Reshaping a minibinder against a bacterial protein domain

The target is a bacterial protein containing a domain that resembles the small subunit of phosphomevalonate dehydratase. The site is a largely helical surface, bordered by a short stretch of strand and several loop residues.

Target sequence: MTAPQAAETFACHKISGGAASGEVLFSQDDICFYLCDPETGQVIEDGHCLHGVSVSGKILVFPSGKGSSVVQTDGLYQLAMRGNAPKAVVVQHPDTVLVATCIILDVPMVDRVEAAFYEQVKTGDTVQVDASSGVIQLIGRA

Starting binder, 64 residues: YPFRDFPNLSPEEKEEKKEIARRLFKQFSEDYYDDDGYYGGSGSSIDEDDEEFFDEVFEFLFNR

Computed backbone of the complex, before any changes:
Amino acid sequence: MTAPQAAETFACHKISGGAASGEVLFSQDDICFYLCDPETGQVIEDGHCLHGVSVSGKILVFPSGKGSSVVQTDGLYQLAMRGNAPKAVVVQHPDTVLVATCIILDVPMVDRVEAAFYEQVKTGDTVQVDASSGVIQLIGRA
Amino acid sequence: YPFRDFPNLSPEEKEEKKEIARRLFKQFSEDYYDDDGYYGGSGSSIDEDDEEFFDEVFEFLFNR
Repeated sequence: MTAPQAAETFACHKISGGAASGEVLFSQDDICFYLCDPETGQVIEDGHCLHGVSVSGKILVFPSGKGSSVVQTDGLYQLAMRGNAPKAVVVQHPDTVLVATCIILDVPMVDRVEAAFYEQVKTGDTVQVDASSGVIQLIGRA
Repeated sequence: YPFRDFPNLSPEEKEEKKEIARRLFKQFSEDYYDDDGYYGGSGSSIDEDDEEFFDEVFEFLFNR
């Protein structure tokens, strides 16, 4: 019998509104969406901890974005046009490039998530990110 | 994914989205720089750089 499935909630701060549910994917490394293959969502950056792993449809959790303004923006746009963008973005250190991109493309984005989130939620868990309400809810554990 | 059909928006819808998005981005820049003032590295004049940067990103996406 698994542990009780009491939903846990974590406060966060809205950057780009909206809500999405999906499988969590943690990245220890910063993300540049231009270095993802738009046809698969797979990270193709050499040496990246997620190399070969798809961001498509994920609740993507990472430290910060990186890349030039045009490169990062075009990367996320190309993913979105092919249906391979992450469903939501959770960051520790938002940067202006990523923030502008997510706002314009209507990708939910949050930061300042409670530390308990990083302690209790793992890749493969399912969460709902409600950026508009400032809440992440753990729905299921892997 | 809350992807809207961005290429099919009317010119009026795109302009409305631009105004809303610019306001949200400006609010983010003001709130975030008050907290630390460190992000951006070369952001000694955040109002001008943020406006130019936002316009560049928006035009890039609207012209795709």

All structures and binding effects described here come from computation, not from experiment.

The binder lays two helices across the site. Its first helix runs from target I104 past V99 toward P94 and I15, while its second reaches target S69, T73 and Y77. An N-terminal loop rests near target A80 and M81. Each mutant is built on, and compared with, the best design so far, called the template. Substitutions always refer to the binder.

The first mutant is R4→K + K17→F + L61→I. Binder R4 has no steady contact. K17 lies against target I104, hydrogen-bonds to its backbone and forms a salt bridge with target D106, while L61 touches target T73, Y77, I104 and L105. Applied to the template, the set is predicted to disfavor binding, and it is dropped. No reliable pose emerges. Phenylalanine cannot donate a side-chain hydrogen bond, and isoleucine branches closer to the backbone than leucine, but the loss cannot be assigned to any one substitution.

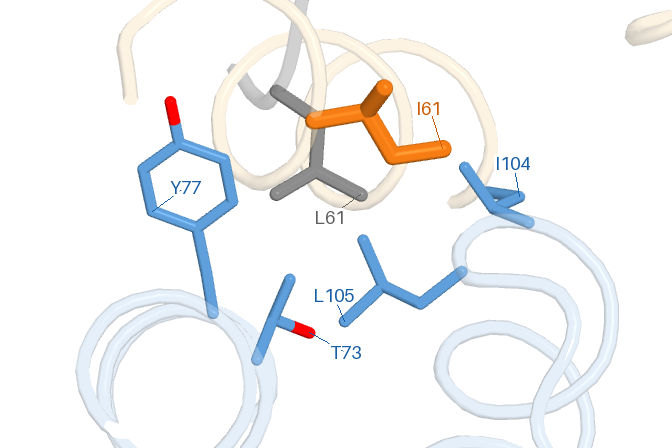
L61→I, overlaid on the template's pose beside target T73, Y77, I104 and L105, with the old side chain gray, the new one orange and target residues blue. The close-ups each come from a single predicted structure, whose polar contacts are dashed; only those that persist from model to model count as bonds in the text.

G43→E alters the loop between the binder's helices, where the glycine makes no lasting target contact. Predicted affinity after the substitution is essentially unchanged, so the template stays. The glutamate also finds no partner, which probably explains the indifference.

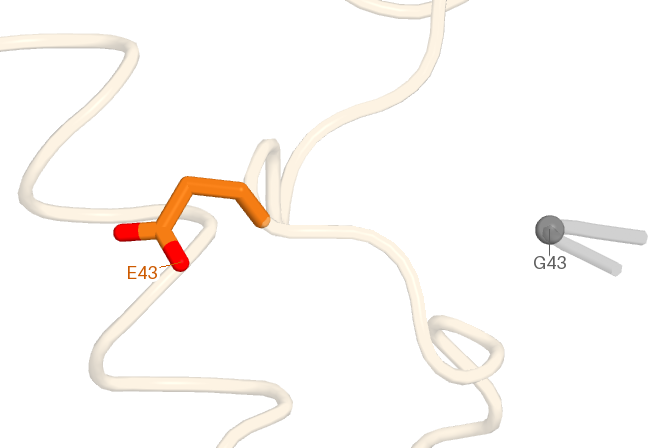
G43→E, with the old binder overlaid on the new pose and no target residue near enough to draw.

Next comes A21→T + F53→L + R64→Q. Binder A21 only grazes target I103 and I104. F53 sits against target S69, T96, V97 and A100, and R64 pairs with target D74 while leaning on Y77. The combined change helps predicted binding and becomes the template. T21 now packs against both isoleucines, L53 keeps target T96 and V97, and Q64 keeps Y77 without the salt bridge. Binder E56 gains a hydrogen bond to target S69 and binder V57 reaches target A100, although binder P7 leaves target M81. Threonine may fill a gap while the smaller leucine lets the second helix settle, but their contributions are not separated.

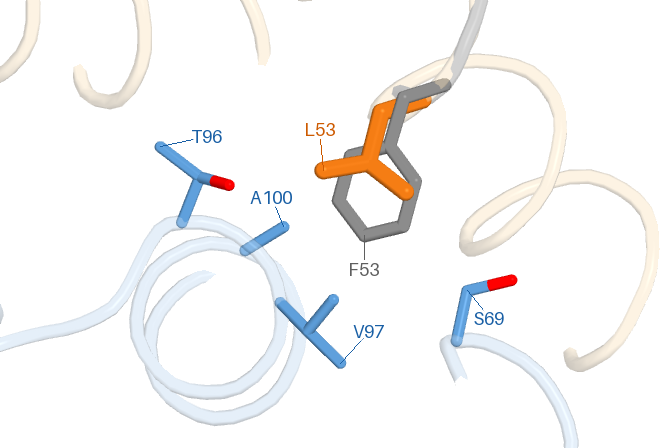
F53→L with target S69, T96, V97 and A100.

In F25→K + Y32→Q + D35→N, all three positions lie on the first helix. Binder F25 covers target T96, V99 and A100, Y32 touches target P94 and hydrogen-bonds to D111, and D35 forms a salt bridge with target R112. The likely result is a large loss in affinity, and the mutant is discarded. It cannot be placed on the target with confidence. A charged lysine on a mostly nonpolar patch is a plausible cause, though a second ring and an ion pair disappear along with F25.

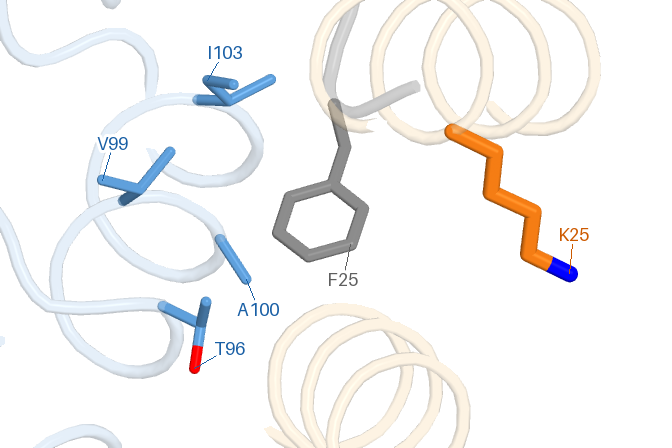
F25→K, overlaid on the template's pose, with target T96, V99, A100 and I103.

R4→K is then tested alone, at a loop position with no persistent target contact. Computed affinity stands about level with that of the template, which is retained. Lysine preserves the charge and likewise makes no contact. This suggests that the first mutant suffered from its other substitutions.

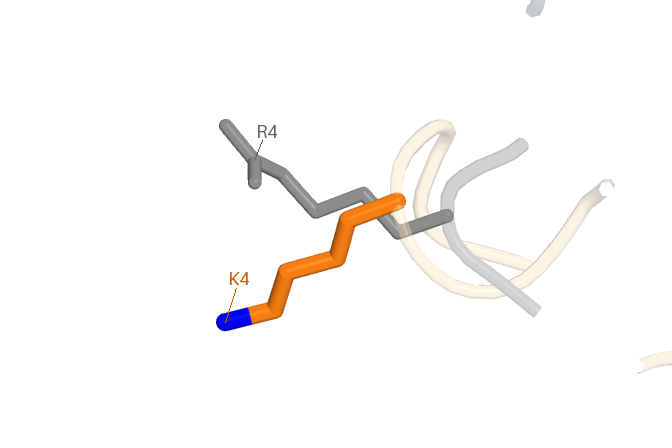
R4→K, with no target residue close enough to show.

The mutant R4→K + P7→K + S29→R changes three residues that have no steady hold on the target in this template. Together they favor binding in the model, and all three are carried forward. None of the new side chains makes a stable contact, so the contacts do not explain the gain. Since R4→K alone was neutral, the other two substitutions, or the combination, are presumably responsible.

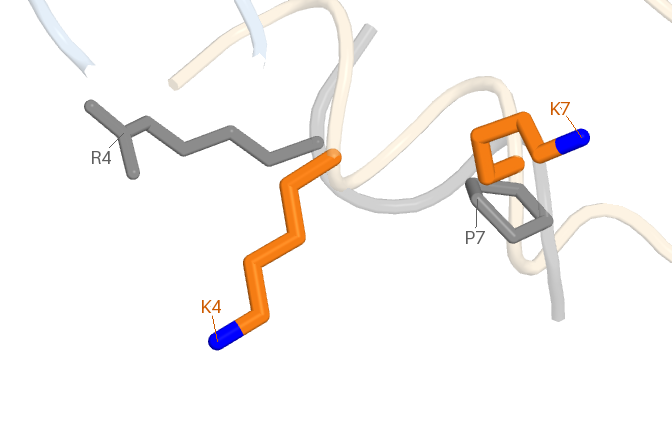
R4→K and P7→K, with no target residue within drawing range.

F6→A removes a ring from the N-terminal loop that currently rests on target I104. Predicted affinity improves, and this mutant becomes the template. The alanine makes no steady contact, while binder F25 gains one with target T96. Perhaps the bulky ring hindered the seating of the first helix. A contact seen in a model is not necessarily a useful one.

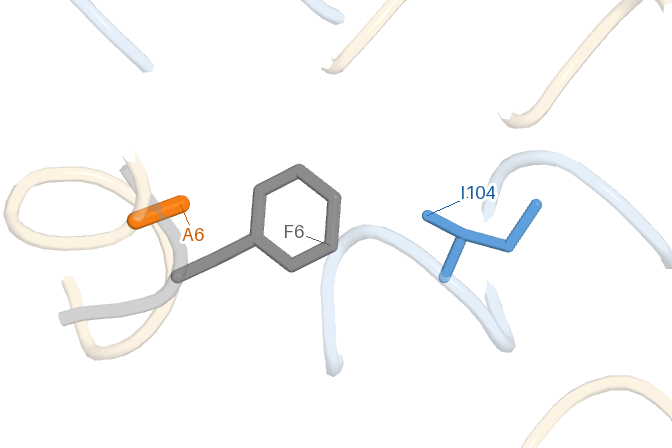
F6→A beside target I104.

D35→E lengthens an acidic side chain that, in the present template, has no consistent target partner. The change is computed to be neutral for binding and is not kept. E35 does form a salt bridge with target R112, but an ion pair at the edge of a site may barely repay the cost of shedding water and ordering a flexible side chain.

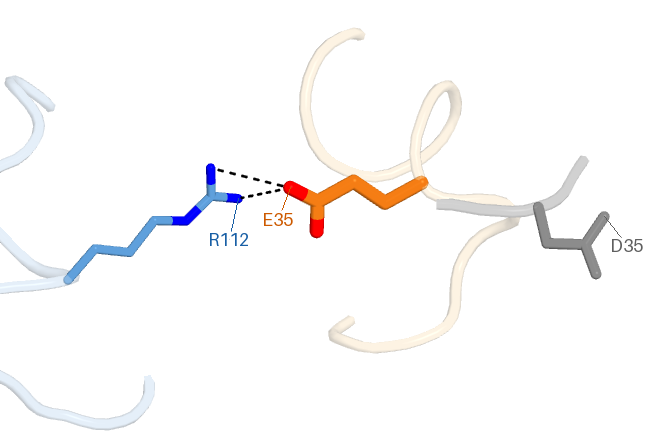
D35→E near target R112, with the old binder overlaid on the new pose.

F58→V shrinks a second-helix residue that packs against target I104. The prediction is a large loss in affinity, so F58 stays. Valine hardly reaches I104. Binder K17 also loses its hydrogen bond to that residue's backbone, and binder F25 loses target V99 and A100. New contacts appear, from binder D31, D50 and F54 to target R112, T96 and A100 respectively, but do not compensate. The large ring probably supports the arrangement of both helices around I104.

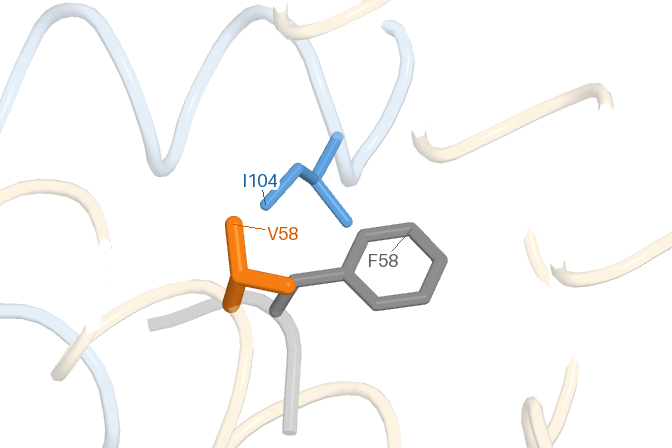
F58→V beside target I104.

D31→E extends a residue that just brushes target H13 and R112. Modelled affinity stands roughly level with the template's, and the aspartate is retained. E31 hydrogen-bonds to target H13, and binder Y32 now touches the same histidine. Again, an added polar contact at this end of the site appears to bring little.

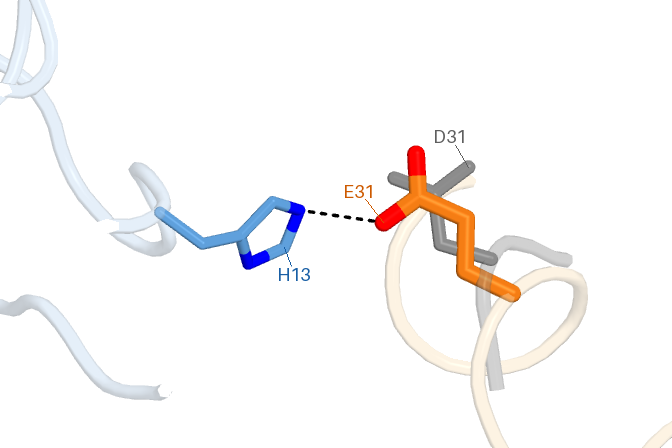
D31→E with target H13.

F3→M replaces a loop residue that lies against target Y77 and L105. Applied to the template, it strongly disfavors predicted binding and is rejected. Methionine touches the same two residues, so the contacts alone do not account for the loss. A flat, rigid ring may fit this surface, or steady the loop, better than a flexible chain does.

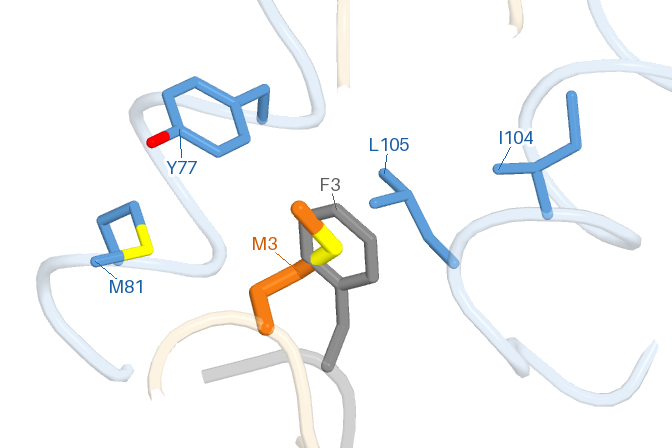
F3→M among target Y77, M81, I104 and L105.

K17→Y exchanges a lysine that hydrogen-bonds to the backbone of target I104 and pairs with target D106. Computed affinity improves, and the mutant becomes the template. Tyrosine gives up the salt bridge but keeps the hydrogen bond and adds packing on I104. Binder F3 gains target A80, and binder L53 gains target S69 and A100. Meanwhile binder Y1, T21 and F54 lose target A80, I103 and I104 respectively. Tyrosine probably suits this spot because it offers both a nonpolar face and a hydrogen-bond donor, whereas the phenylalanine tried earlier offers only the face.

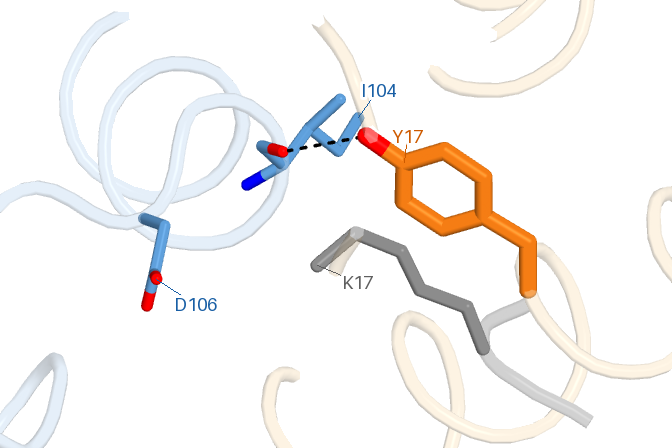
K17→Y with target I104 and D106.

In F28→Y + D34→K + D36→Q, binder F28 packs on target I15, P94 and V99, while neither aspartate has a steady contact. The change hurts predicted binding and is set aside. Y28 keeps I15 and V99 but loses P94, and K34 and Q36 find no partners. Among other shifts, binder D31 loses its hydrogen bond to target H13, and binder R29 gains one to target T96. A hydroxyl may be unwelcome on this nonpolar patch, but the altered charges could also be responsible.

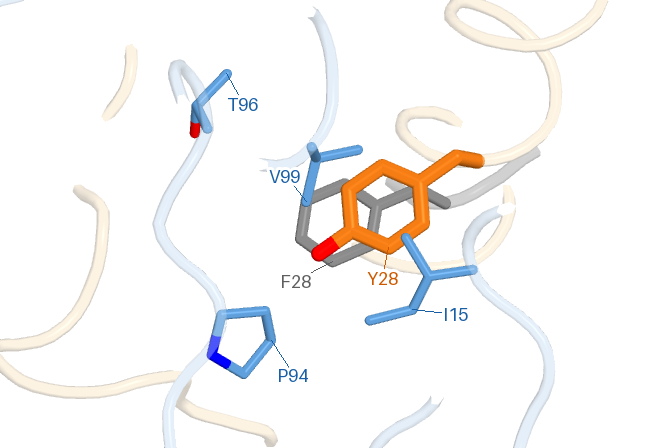
F28→Y with target I15, P94, T96 and V99.

D35→E is tried again on the current template, where the aspartate both packs against target R112 and forms a salt bridge with it. This time the likely result is a loss in affinity, and D35 remains. Glutamate keeps the bridge without the packing, and contacts elsewhere shift, with binder K4 leaving target M81 and binder L53 leaving target S69. Extra length apparently offers nothing once the shorter side chain reaches. The same substitution can thus fare differently in different backgrounds.

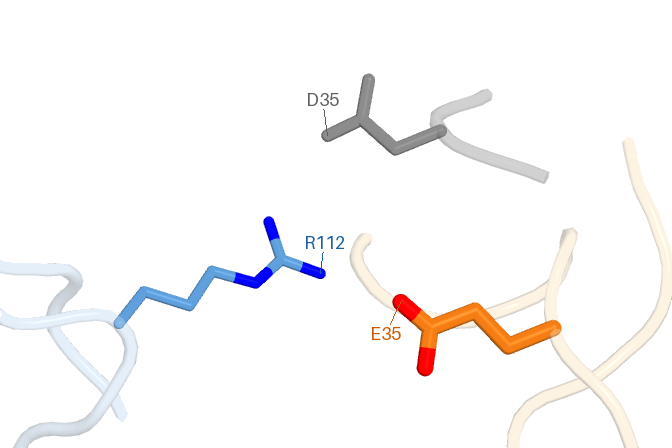
D35→E beside target R112, with the old binder superimposed on the new pose.

The mutant A6→K + N8→L + Y32→E alters two loop residues without steady target contacts and a tyrosine that lightly touches target R112. Its predicted affinity stands below the template's, so it is not adopted. K6 grazes target Y77, L8 makes no stable contact, and E32 lies near the negatively charged target D111. Binder D35 also loses its packing on target R112. Charge repulsion is a reasonable suspect, though it is not tested in isolation.

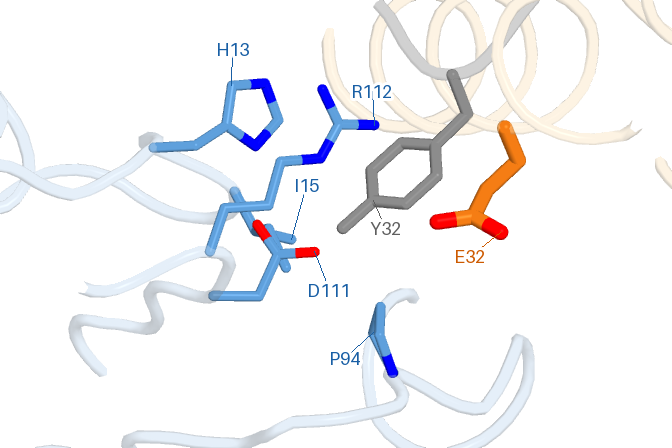
Y32→E among target H13, I15, P94, D111 and R112.

A6→K + F28→Y + D31→E recombines earlier substitutions. Binder A6 has no lasting contact, F28 covers target I15, P94 and V99, and D31 both touches and hydrogen-bonds to target H13. The combination disfavors binding in the model, and the template stands. Yet K6 pairs with target D106, Y28 keeps all three contacts and hydrogen-bonds to the P94 backbone, and E31 still bonds to H13. Losses include binder L53's packing on target S69 and A100. The new polar interactions may not repay their desolvation, but no single substitution can be blamed.

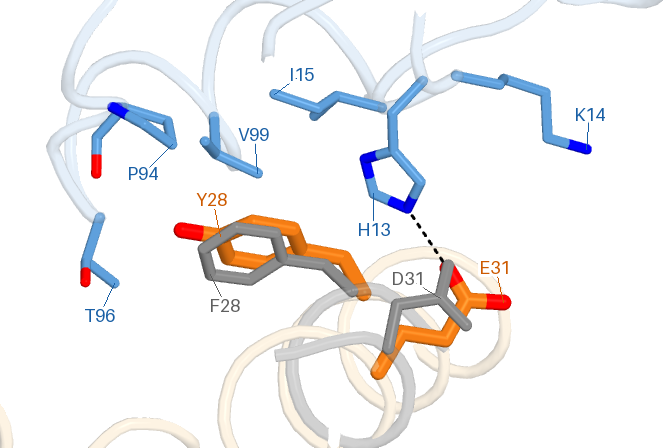
F28→Y and D31→E with target H13, K14, I15, P94, T96 and V99.

F25→Q replaces the ring that now spans target T96, V99, A100 and I103. Predicted affinity is greatly reduced, and F25 is kept. No dependable pose is found. Because this substitution stands alone, it supports the earlier suspicion about F25→K: the patch seems to need a large nonpolar side chain, and even an uncharged polar one serves poorly.

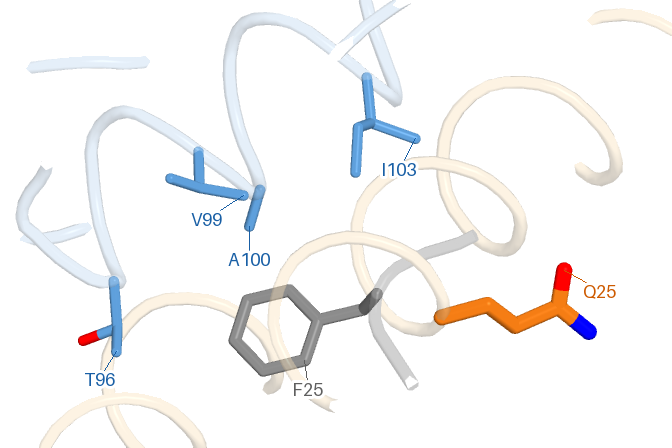
F25→Q, overlaid on the template's pose, with target T96, V99, A100 and I103.

The best design overall is the template established by K17→Y. It carries R4→K + F6→A + P7→K + K17→Y + A21→T + S29→R + F53→L + R64→Q. Its predicted binding is far better than that of the starting binder, and its interface is modelled with confidence.

Final binder: YPFKDAKNLSPEEKEEYKEITRRLFKQFREDYYDDDGYYGGSGSSIDEDDEELFDEVFEFLFNQ

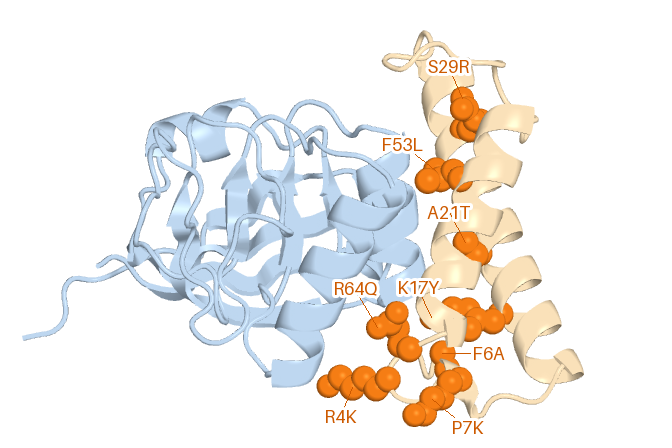
The final complex, with the target pale blue, the binder pale orange and the side chains that differ from the start as orange spheres.

For this target, the predictions favor broad nonpolar coverage, with phenylalanine at three binder positions. F25 covers target T96, V99, A100 and I103, F58 meets target I104, and F3 rests on target Y77, A80 and L105. Target I104 also appears to reward a side chain that can both pack against it and hydrogen-bond to its backbone, as binder Y17 does. Binder T21 beside I104, L53 over target T96 to A100, and F28 against target I15, P94 and V99 belong to the favored arrangement, although none is tested alone. Binder F60, L61 and Q64 complete it around target Y77.

At the polar edge, binder aspartates 31 and 35 suffice for target H13 and R112, and lengthening them brings no predicted gain. The predictions argue against a polar residue at binder position 25, valine at 58, methionine at 3 and phenylalanine at 6. More tentatively, they disfavor tyrosine at 28 and an acidic side chain near target D111. Throughout, preserving the fit of the central nonpolar side chains is expected to matter more than adding salt bridges around them.